# Reading a nanobody's grip on an Aha1-like domain

The target is a bacterial domain from Bacteroidota, related to the C-terminal part of Aha1, a protein that stimulates the Hsp90 chaperone's ATPase. The binder is a nanobody, which meets its target mainly through three loops, CDR1, CDR2 and CDR3. Residues are numbered straight along each chain, not by an antibody scheme.

Target sequence: MSEGKYVKQSYQFNASVADVWDALINPEKTRQYMFGCDPVTGWIPGEALDWVGAEDGITYVKGKLVQFDPPFIFSMTTYDPSAPIQDDYHVVGEYKLSHENGITTMEISQGDFSKVTNGDERFEEAKKSWKSAMEVFRKVVES

Starting nanobody: DVQLVESGGGLVQPGGSLRLSCAASESINSGERMAWYRQGPGEQRELVAVIIFFDITYYADSVKGRFTISRDNAKNMVYLLMSNLRPEDTAVYYCNRSRNAPWGQGTQVTVSS

Predicted structure:
């Protein structure tokens, strides 16, 4: 009955796990599918991970790196530091990679949107945003 | 490239409100970064507001609490709602995806003091 609200999406790429992983962490790649944003972090779980506009230097998203198990798992908390209402809980985004028969599968999870302000609206936008980002991501990794 | 056309500017008294519109000539990706910039007389063009993926927003300190950026992806529209306008908000306002993309003509906002 009381289920969380998670975006869950799965994508397969005709690319190596190393190439898909590089696209998740390399600012030259993230700028293409994350609309100009770089991940700024020391890549140590528990420390800050901010998403910063490469052009303007603005920190659009703040959070913490939760799990970093290259080349398979990358997860983080995320929140909008400029939001007028700040929740105590922050949604967790996660990438999980697997590889079989020349195909890399990426599972994306983001939530729990039931625990945040305007969660239904943010959930619907997140679904669209991931789909749009992954259309570009595919071009980046399969080129 | 997508063409962006600004409108909705005008002459307004201090304390007044205006809503600027930015119309895209074609569909743009949901979640794409869209921004409003402005350039006052003799000034450099400055970033005013941004909306990015997940509808995350940013506002310059000078406009926080007074301006609201929004978008309607189904209509290919981006908006800037400006309230409690001040003479220093007088500028040509532009929408764009990035500083490196072609600029439109902009729309003039004049707040008479």
């Amino acid at each position: 009955m009381s289920e969380g609200k998670y975006v869950k999406q799965s994508y397969q790429f005709n690319a190596s796990v190393a190439d898909v992983w590089d696209a998740l962490i390399n600012p030259e790649k993230t700028r293409q599918y994350m609309f100009g944003c770089d991940p700024v972090t020391g890549w140590i779980p528990g420390e800050a991970l901010d998403w910063v506009g490469a052009e303007d230097g603005i920190t659009y998203v703040k959070g913490k790196l939760v799990q970093f198990d290259p080349p398979f798992i990358f997860s983080m908390t995320t929140y909008d530091p400029s939001a007028p209402i700040q929740d105590d809980y922050h949604v967790v985004g996660e990438y999980k990679l697997s590889h079989e028969n020349g195909i890399t599968t990426m599972e994306i999870s983001q939530g729990d949107f039931s625990k945040v302000t305007n969660g239904d609206e943010r959930f619907e936008e997140a679904k669209k945003s991931w789909k749009s980002a992954m259309e570009v991501f595919r071009k980046v990794v399969e080129s | 490239d997508v063409q962006l056309v600004e409108s909705g500017g005008g002459l307004v008294q201090p304390g007044g409100s205006l809503r600027l519109s930015c119309a895209a000539s074609e569909s743009i990706n949901s979640g794409e970064r869209m921004a409003w910039y402005r350039q006052g007389p003799g000034e450099q063009r400055e970033l005013v507001a941004v909306i990015i993926f997940f509808d995350i927003t940013y506002y310059a300190d000078s406009v926080k609490g007074r301006f609201t950026i929004s978008r309607d992806n189904a209509k290919n529209m981006v908006y800037l709602l400006m309230s409690n306008l001040r003479p220093e908000d007088t500028a040509v306002y532009y929408c764009n995806r990035s500083r490196n993309a072609p600029w439109g003509q902009g729309t003039q906002v004049t707040v008479s003091s």

The structures and the verdicts on binding all come from computation; no experiment stands behind them.

The target's site is mixed. Phe35, Tyr60 and Val61 offer greasy surface, Glu55, Asp56 and Asp80 bring negative charge, and a helix presents Glu121, Glu125, Lys128, Ser129 and Ser132. At the start, binder Arg33 forms a salt bridge with target Glu55 and Asp56, while much of CDR2 lies against Tyr60.

Each design below changes the working design, meaning the best one so far. What would you expect each time?

## 1. Phe53→Met and Ile56→Lys

Would Phe53→Met with Ile56→Lys be a step backward for this binder? Both residues sit in CDR2: Phe53 against target Met34 and Phe35, Ile56 against Tyr60 and Asp80.

Yes, predicted binding worsens, and the working design stays as it was. The model settles on no reliable arrangement, so the new contacts can't be read. Lys56 perhaps brings charge where a greasy side chain suited Tyr60, but the pair doesn't show which swap hurts.

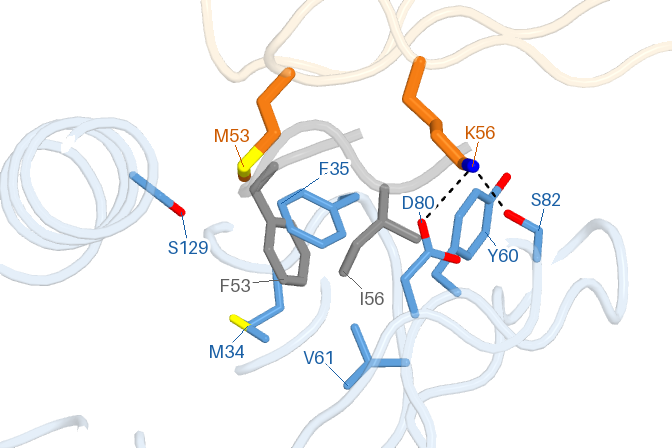
Phe53→Met and Ile56→Lys in close-up, old side chains gray, new ones orange and target residues blue, including Met34, Phe35, Tyr60 and Asp80. These views use one predicted model apiece and draw its polar contacts as dashes; some don't hold up in repeat predictions, and the text doesn't count them.

## 2. Phe53→Arg and Ile56→Thr

Do Phe53→Arg and Ile56→Thr damage binding to the target? The same CDR2 contacts are at stake: Phe53 on Met34 and Phe35, Ile56 on Tyr60 and Asp80.

They do; binding is predicted to suffer, and neither swap is kept. Again the pose is too uncertain to read. Both replacements are more polar than what they replace, which may suit this greasy patch poorly.

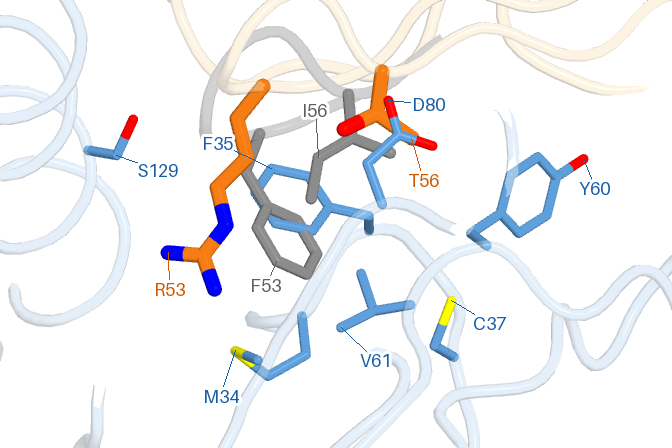
Phe53→Arg and Ile56→Thr in close-up, with target Met34, Phe35, Tyr60 and Asp80 among the residues drawn.

## 3. Ile56→Lys

Is binding better after Ile56→Lys alone, or not? Ile56 still rests on target Tyr60 and Asp80.

Not. It's predicted to be far worse, and Ile56 stays. This time a single swap carries the blame, though no trustworthy pose shows how. Lysine could pair with Asp80 in principle; the likelier story is that a charged chain is a poor substitute for greasy packing on Tyr60.

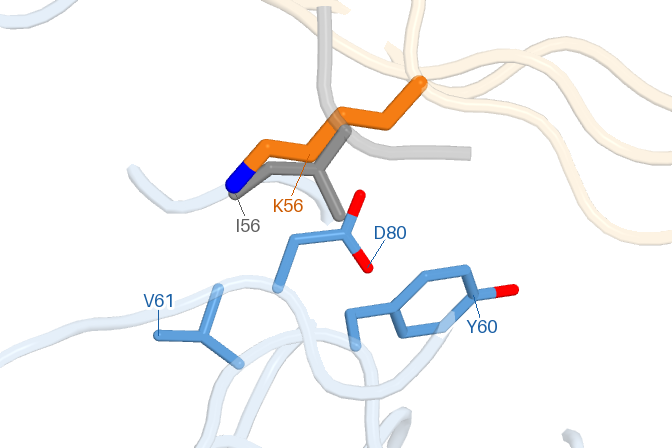
Ile56→Lys in close-up, with target Tyr60, Val61 and Asp80.

## 4. Asn29→Pro, Gly31→Asn and Glu32→Ala

Does this CDR1 trio favour binding or disfavour it? Asn29 and Glu32 both pack on target Phe35, while Gly31 only grazes Phe35, Glu125 and Ser129.

It disfavours it, by prediction, and the working design is unchanged. No dependable pose emerges. Ala32 is shorter than glutamate and may reach Phe35 less well, but three swaps made together can't be told apart.

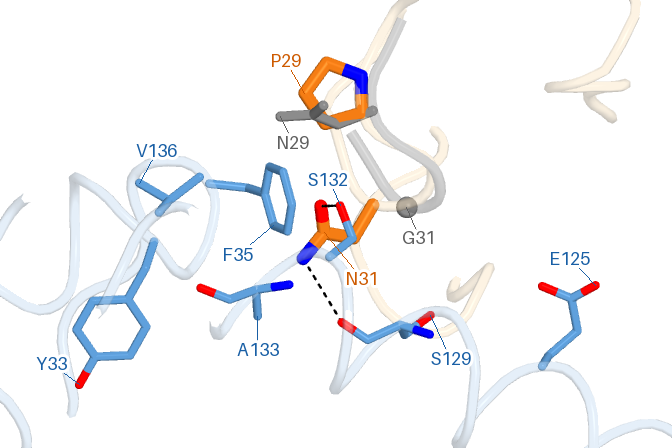
Gly31→Asn and Asn29→Pro in close-up, with target Phe35, Glu125, Ser129 and Ser132 among the residues drawn.

## 5. Asp55→Gly, Ile56→Val and Ser98→Thr

Would Asp55→Gly, Ile56→Val and Ser98→Thr together be a step backward? Asp55 lies close to target Glu125, like charge beside like. Ile56 packs on Tyr60 and Asp80, and Ser98, in CDR3, brushes Glu55.

No, more like standing still: predicted binding is about the same, and the swaps aren't carried forward. Val56 keeps Tyr60 and Asp80 and adds Val61, Gly55 has only slight contact with Glu125, and Thr98 still brushes Glu55. Valine is greasy like isoleucine, which probably helps it stand in.

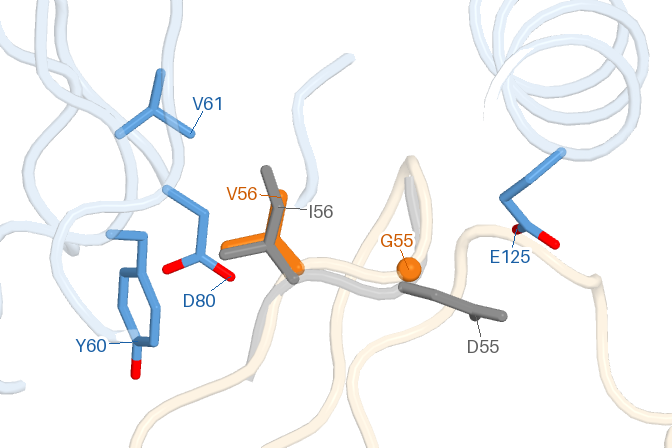
Ile56→Val and Asp55→Gly in close-up, with target Tyr60, Val61, Asp80 and Glu125.

## 6. Gly31→Asn

Does Gly31→Asn, now on its own, damage binding? Gly31 has no side chain to offer and merely grazes target Phe35, Glu125 and Ser129.

It doesn't; predicted binding improves, and Asn31 joins the working design. Its side chain hydrogen-bonds to Ser129, including that residue's backbone, and packs on Phe35. Nearby, Asn29 and Ser30 gain hydrogen bonds to Ser132, and Phe53 moves from Phe35 to Val61. A polar side chain among serines is a likely reason for the gain.

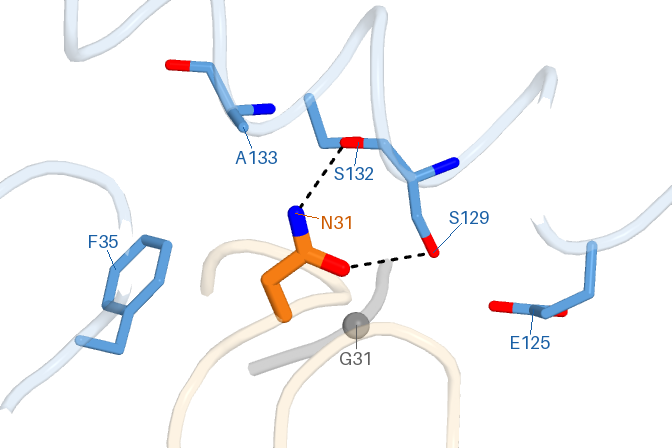
Gly31→Asn in close-up, with target Phe35, Glu125, Ser129, Ser132 and Ala133.

## 7. Asn29→Pro and Glu32→Ser

Is binding better after Asn29→Pro and Glu32→Ser, or not? Asn29 packs on target Phe35 and its side chain hydrogen-bonds to the backbone of Ser132; Glu32 packs on Phe35.

Not. Predicted binding is far worse, and both swaps are dropped. Neither new residue keeps a steady contact, and Asn31 loses its bond to the Ser129 side chain. Proline's side chain can't hydrogen-bond as asparagine's does, which may be part of the cost.

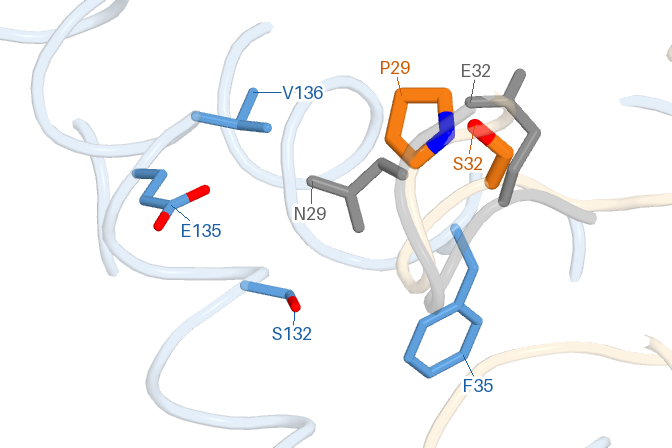
Asn29→Pro and Glu32→Ser in close-up, with target Phe35, Ser132, Glu135 and Val136.

## 8. Asn31→Tyr and Arg33→Thr

Do Asn31→Tyr and Arg33→Thr favour binding or disfavour it? Asn31 holds target Ser129 and Phe35, while Arg33 forms a salt bridge with Glu55 and Asp56.

They strongly disfavour it, the model predicts, so Asn31 and Arg33 remain. The pose can't be trusted in detail. Threonine carries no charge to answer Glu55 and Asp56, a plausible part of the loss.

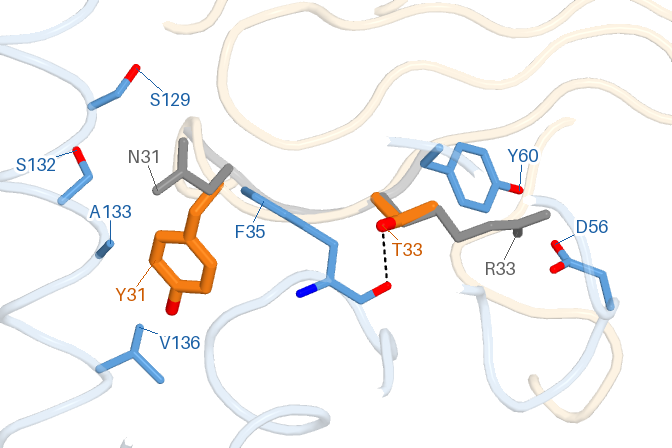
Asn31→Tyr and Arg33→Thr in close-up, with target Phe35, Asp56, Ser129 and Ser132 among the residues drawn.

## 9. Glu32→Asp and Arg99→Lys

Would Glu32→Asp with Arg99→Lys, both gentle in charge terms, be a step backward? Glu32 packs on target Phe35; Arg99, in CDR3, hydrogen-bonds to Glu55 through its backbone.

Yes, a large one by prediction, and neither is kept. Lys99 keeps the backbone bond and also packs on Glu55, but Asp32 has no steady contact. Asn29 loses Phe35 and Ser132, and Asn31 loses its bond to the Ser129 side chain. Aspartate is shorter than glutamate, so it may fall short of Phe35.

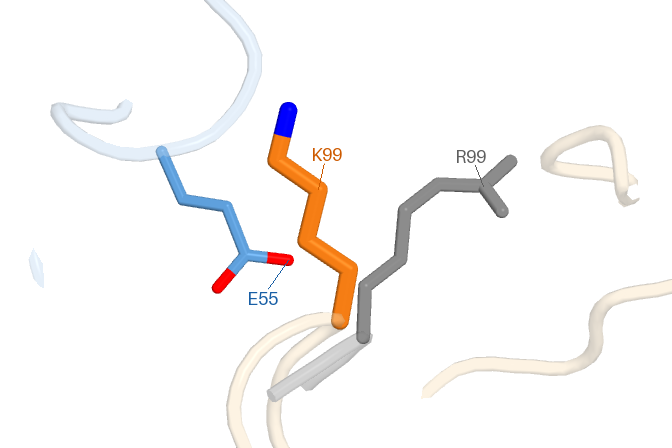
Arg99→Lys in close-up, with target Glu55.

## 10. Asn31→Met, Phe53→Met and Ile56→His

Do these three swaps damage binding? Asn31 holds target Ser129 and Phe35, Phe53 packs on Met34, Cys37 and Val61, and Ile56 packs on Tyr60.

They do; predicted binding suffers badly, and the working design stands. No clear pose is available. Methionine can't replace the hydrogen bonds of asparagine's side chain, which may contribute, but the swaps aren't separated.

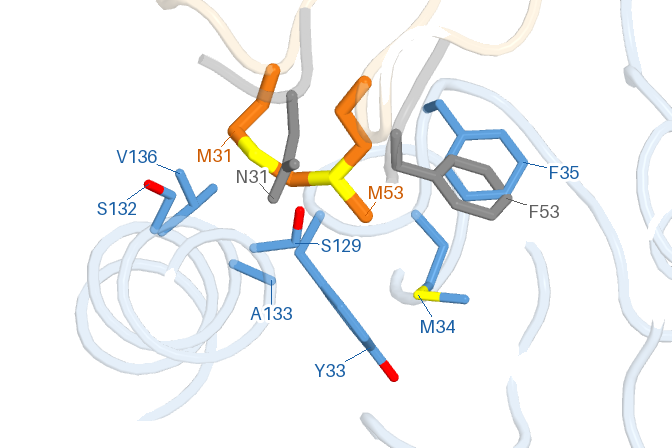
Asn31→Met and Phe53→Met in close-up, with target Met34, Phe35, Ser129 and Ser132 among the residues drawn.

## 11. Ser30→Leu

Is binding better after Ser30→Leu, or not? Ser30, in CDR1, hydrogen-bonds to target Ser132.

Not. It's predicted to be far worse, and Ser30 stays. Leu30 only skims Lys128 and Ser132, while Asn29 and Asn31 lose hydrogen bonds to the same helix. Leucine's side chain can't form the bond that serine made, a likely source of trouble.

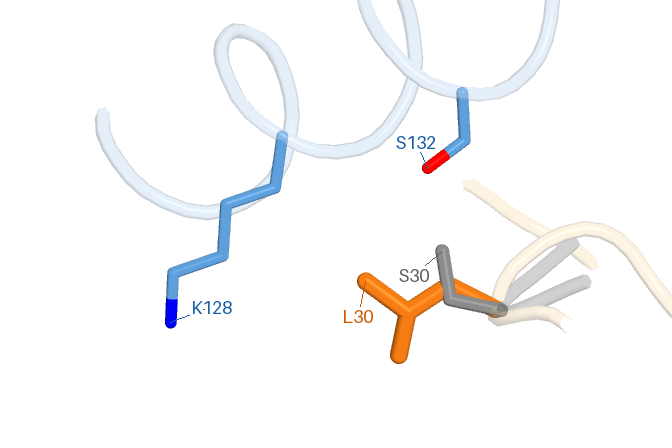
Ser30→Leu in close-up, with target Lys128 and Ser132.

## 12. Ser30→Leu, Phe54→Pro and Ala101→Gly

Does Ser30→Leu favour binding or disfavour it when joined by Phe54→Pro and Ala101→Gly? Ser30 bonds to target Ser132. Phe54 packs on Ala126, Ser129 and Trp130, with a backbone hydrogen bond to Ser129. Ala101, in CDR3, has no steady contact.

Together they favour it: predicted binding improves, and all three enter the working design. Leu30 now packs on Lys128 and Ser132, Pro54 on Glu125, and Asn31 forms a backbone-to-backbone hydrogen bond with Phe35. Gly101 still touches nothing steadily. Losing the bulky Phe54 may let the binder resettle, but the contacts don't prove it, and no single swap earns the credit.

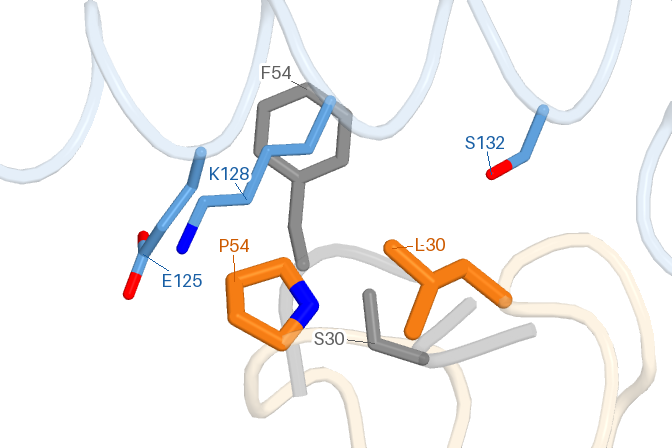
Phe54→Pro and Ser30→Leu in close-up, the old binder laid onto the new pose, with target Glu125, Lys128 and Ser132.

## 13. Arg33→Lys and Pro54→His

Would Arg33→Lys with Pro54→His be a step backward? Arg33 forms a salt bridge with target Asp56, and Pro54 packs on Glu125.

Yes, predicted binding drops sharply, and both are rejected. Yet Lys33 forms salt bridges with Glu55 and Asp56, and His54 still packs on Glu125. Elsewhere, Leu47 leaves Asp56 and Phe53 trades Glu125 for Phe35. These contacts don't fully explain so large a fall.

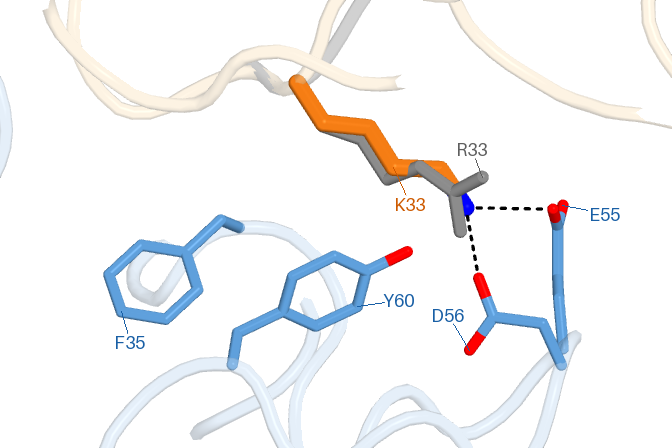
Arg33→Lys in close-up, with target Phe35, Glu55, Asp56 and Tyr60.

## 14. Phe53→Leu

Does Phe53→Leu damage binding? In the working design, Phe53 packs on target Glu125 and Ser129.

It does; binding is predicted to be far worse, and Phe53 stays. Leu53 packs on Phe35 instead, and Leu47 loses Asp56. Leucine is greasy but smaller and lacks an aromatic ring, so it may not fill phenylalanine's place.

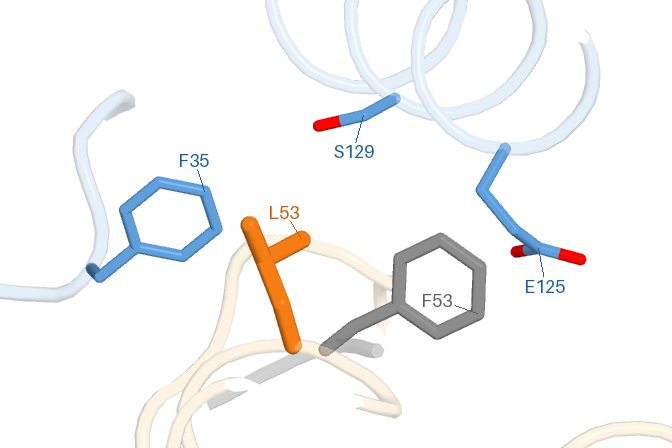
Phe53→Leu in close-up, with target Phe35, Glu125 and Ser129.

## 15. Leu30→Ser, Ile52→Ala and Asp55→Arg

Is binding better after Leu30→Ser, Ile52→Ala and Asp55→Arg, or not? Leu30 packs on target Lys128 and Ser132, Ile52 on Phe35 and Tyr60, and Asp55 sits near Asp80, another like-charge pairing.

Not. It's far worse by prediction, and none is kept. Arg55 does gain a salt bridge with Glu125, and Ser30 regains its bond to Ser132. But Ala52 keeps only Tyr60, and Phe53 leaves Glu125 and Ser129. Alanine's small size may explain the lost Phe35 contact, though not necessarily the whole result.

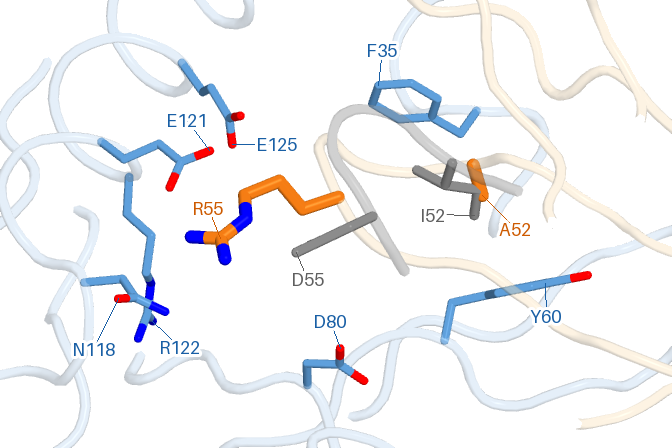
Asp55→Arg and Ile52→Ala in close-up, with target Phe35, Tyr60, Asp80 and Glu125 among the residues drawn.

## 16. Val50→Ala and Asp55→Arg

Does Asp55→Arg favour binding or disfavour it when paired with Val50→Ala? Val50 packs on target Tyr60, and Asp55 is still near Asp80.

The pair favours it: predicted binding improves, and both swaps are carried forward. Arg55 forms salt bridges with Glu121 and Glu125, Ala50 still packs on Tyr60, and Arg33 now packs there too. Positive charge facing acidic residues is a likely help, but the share due to Ala50 is unknown.

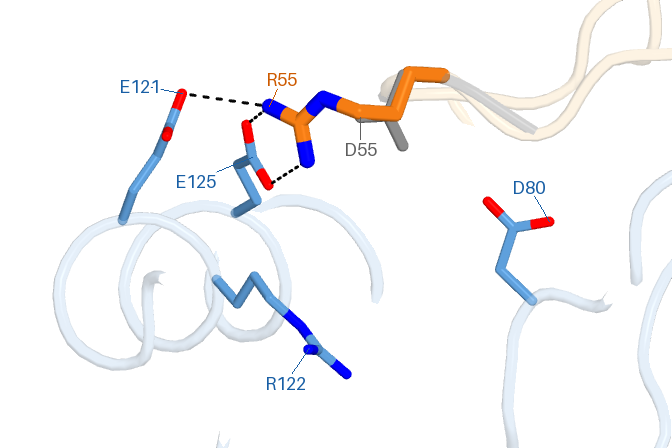
Asp55→Arg in close-up, with target Asp80, Glu121, Arg122 and Glu125.

## 17. Ala50→Val, Tyr58→Asp and Ser98→Gly

Would Ala50→Val, Tyr58→Asp and Ser98→Gly be a step backward? Ala50 packs on target Tyr60, Tyr58 on Ile58, and Ser98 hydrogen-bonds to Glu55.

Yes, predicted binding becomes far worse, and the working design is untouched. No reliable pose shows the new contacts. A charged aspartate is a poor match for greasy Ile58, a plausible factor among three unseparated swaps.

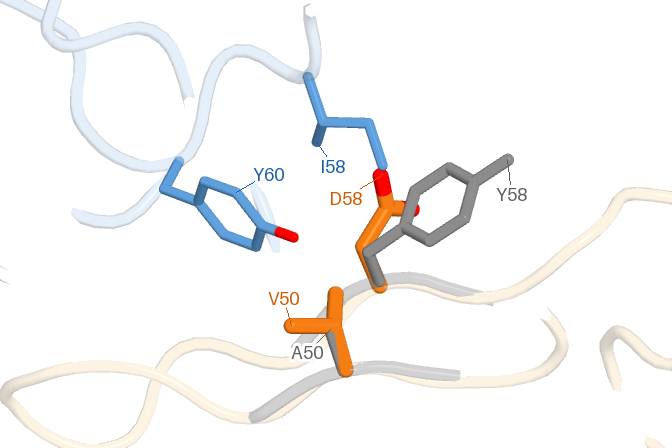
Tyr58→Asp and Ala50→Val in close-up, the variant laid onto the earlier design's pose, with target Ile58 and Tyr60.

## The best design, and what this target wants

The best design is the one reached with Val50→Ala and Asp55→Arg. It also carries Ser30→Leu, Gly31→Asn, Phe54→Pro and Ala101→Gly, and is predicted to bind far better than the start.

Final nanobody: DVQLVESGGGLVQPGGSLRLSCAASESINLNERMAWYRQGPGEQRELVAAIIFPRITYYADSVKGRFTISRDNAKNMVYLLMSNLRPEDTAVYYCNRSRNGPWGQGTQVTVSS

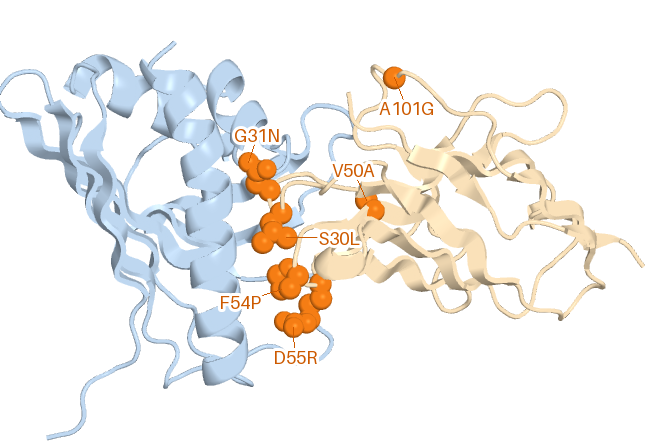
The whole final complex, target pale blue and binder pale orange, with the side chains that differ from the start as orange spheres.

The predictions favor a greasy CDR2 core over target Tyr60 and Phe35. Keep isoleucine at 56, where lysine alone is costly and valine looks tolerable. Keep phenylalanine at 53, since even leucine fails there. Ile52 and Tyr58 also look worth keeping, though their swaps were tested only in company.

Around that core, match charge and polarity. Arg33 faces Glu55 and Asp56, and no replacement tried there does well, though each came with another swap. Arginine at 55 suits Glu121 and Glu125, but its salt bridge can't rescue every combination. In CDR1, asparagine at 31 is the clearest gain, while shortening Glu32 or putting proline at 29 appears only in losing designs.

Finally, judge swaps in context. Leu30 is harmful alone but part of a gain alongside Pro54 and Gly101. What the predictions advise against is charge on the greasy patch, a smaller side chain at 53, and trusting a preserved contact to guarantee a preserved grip.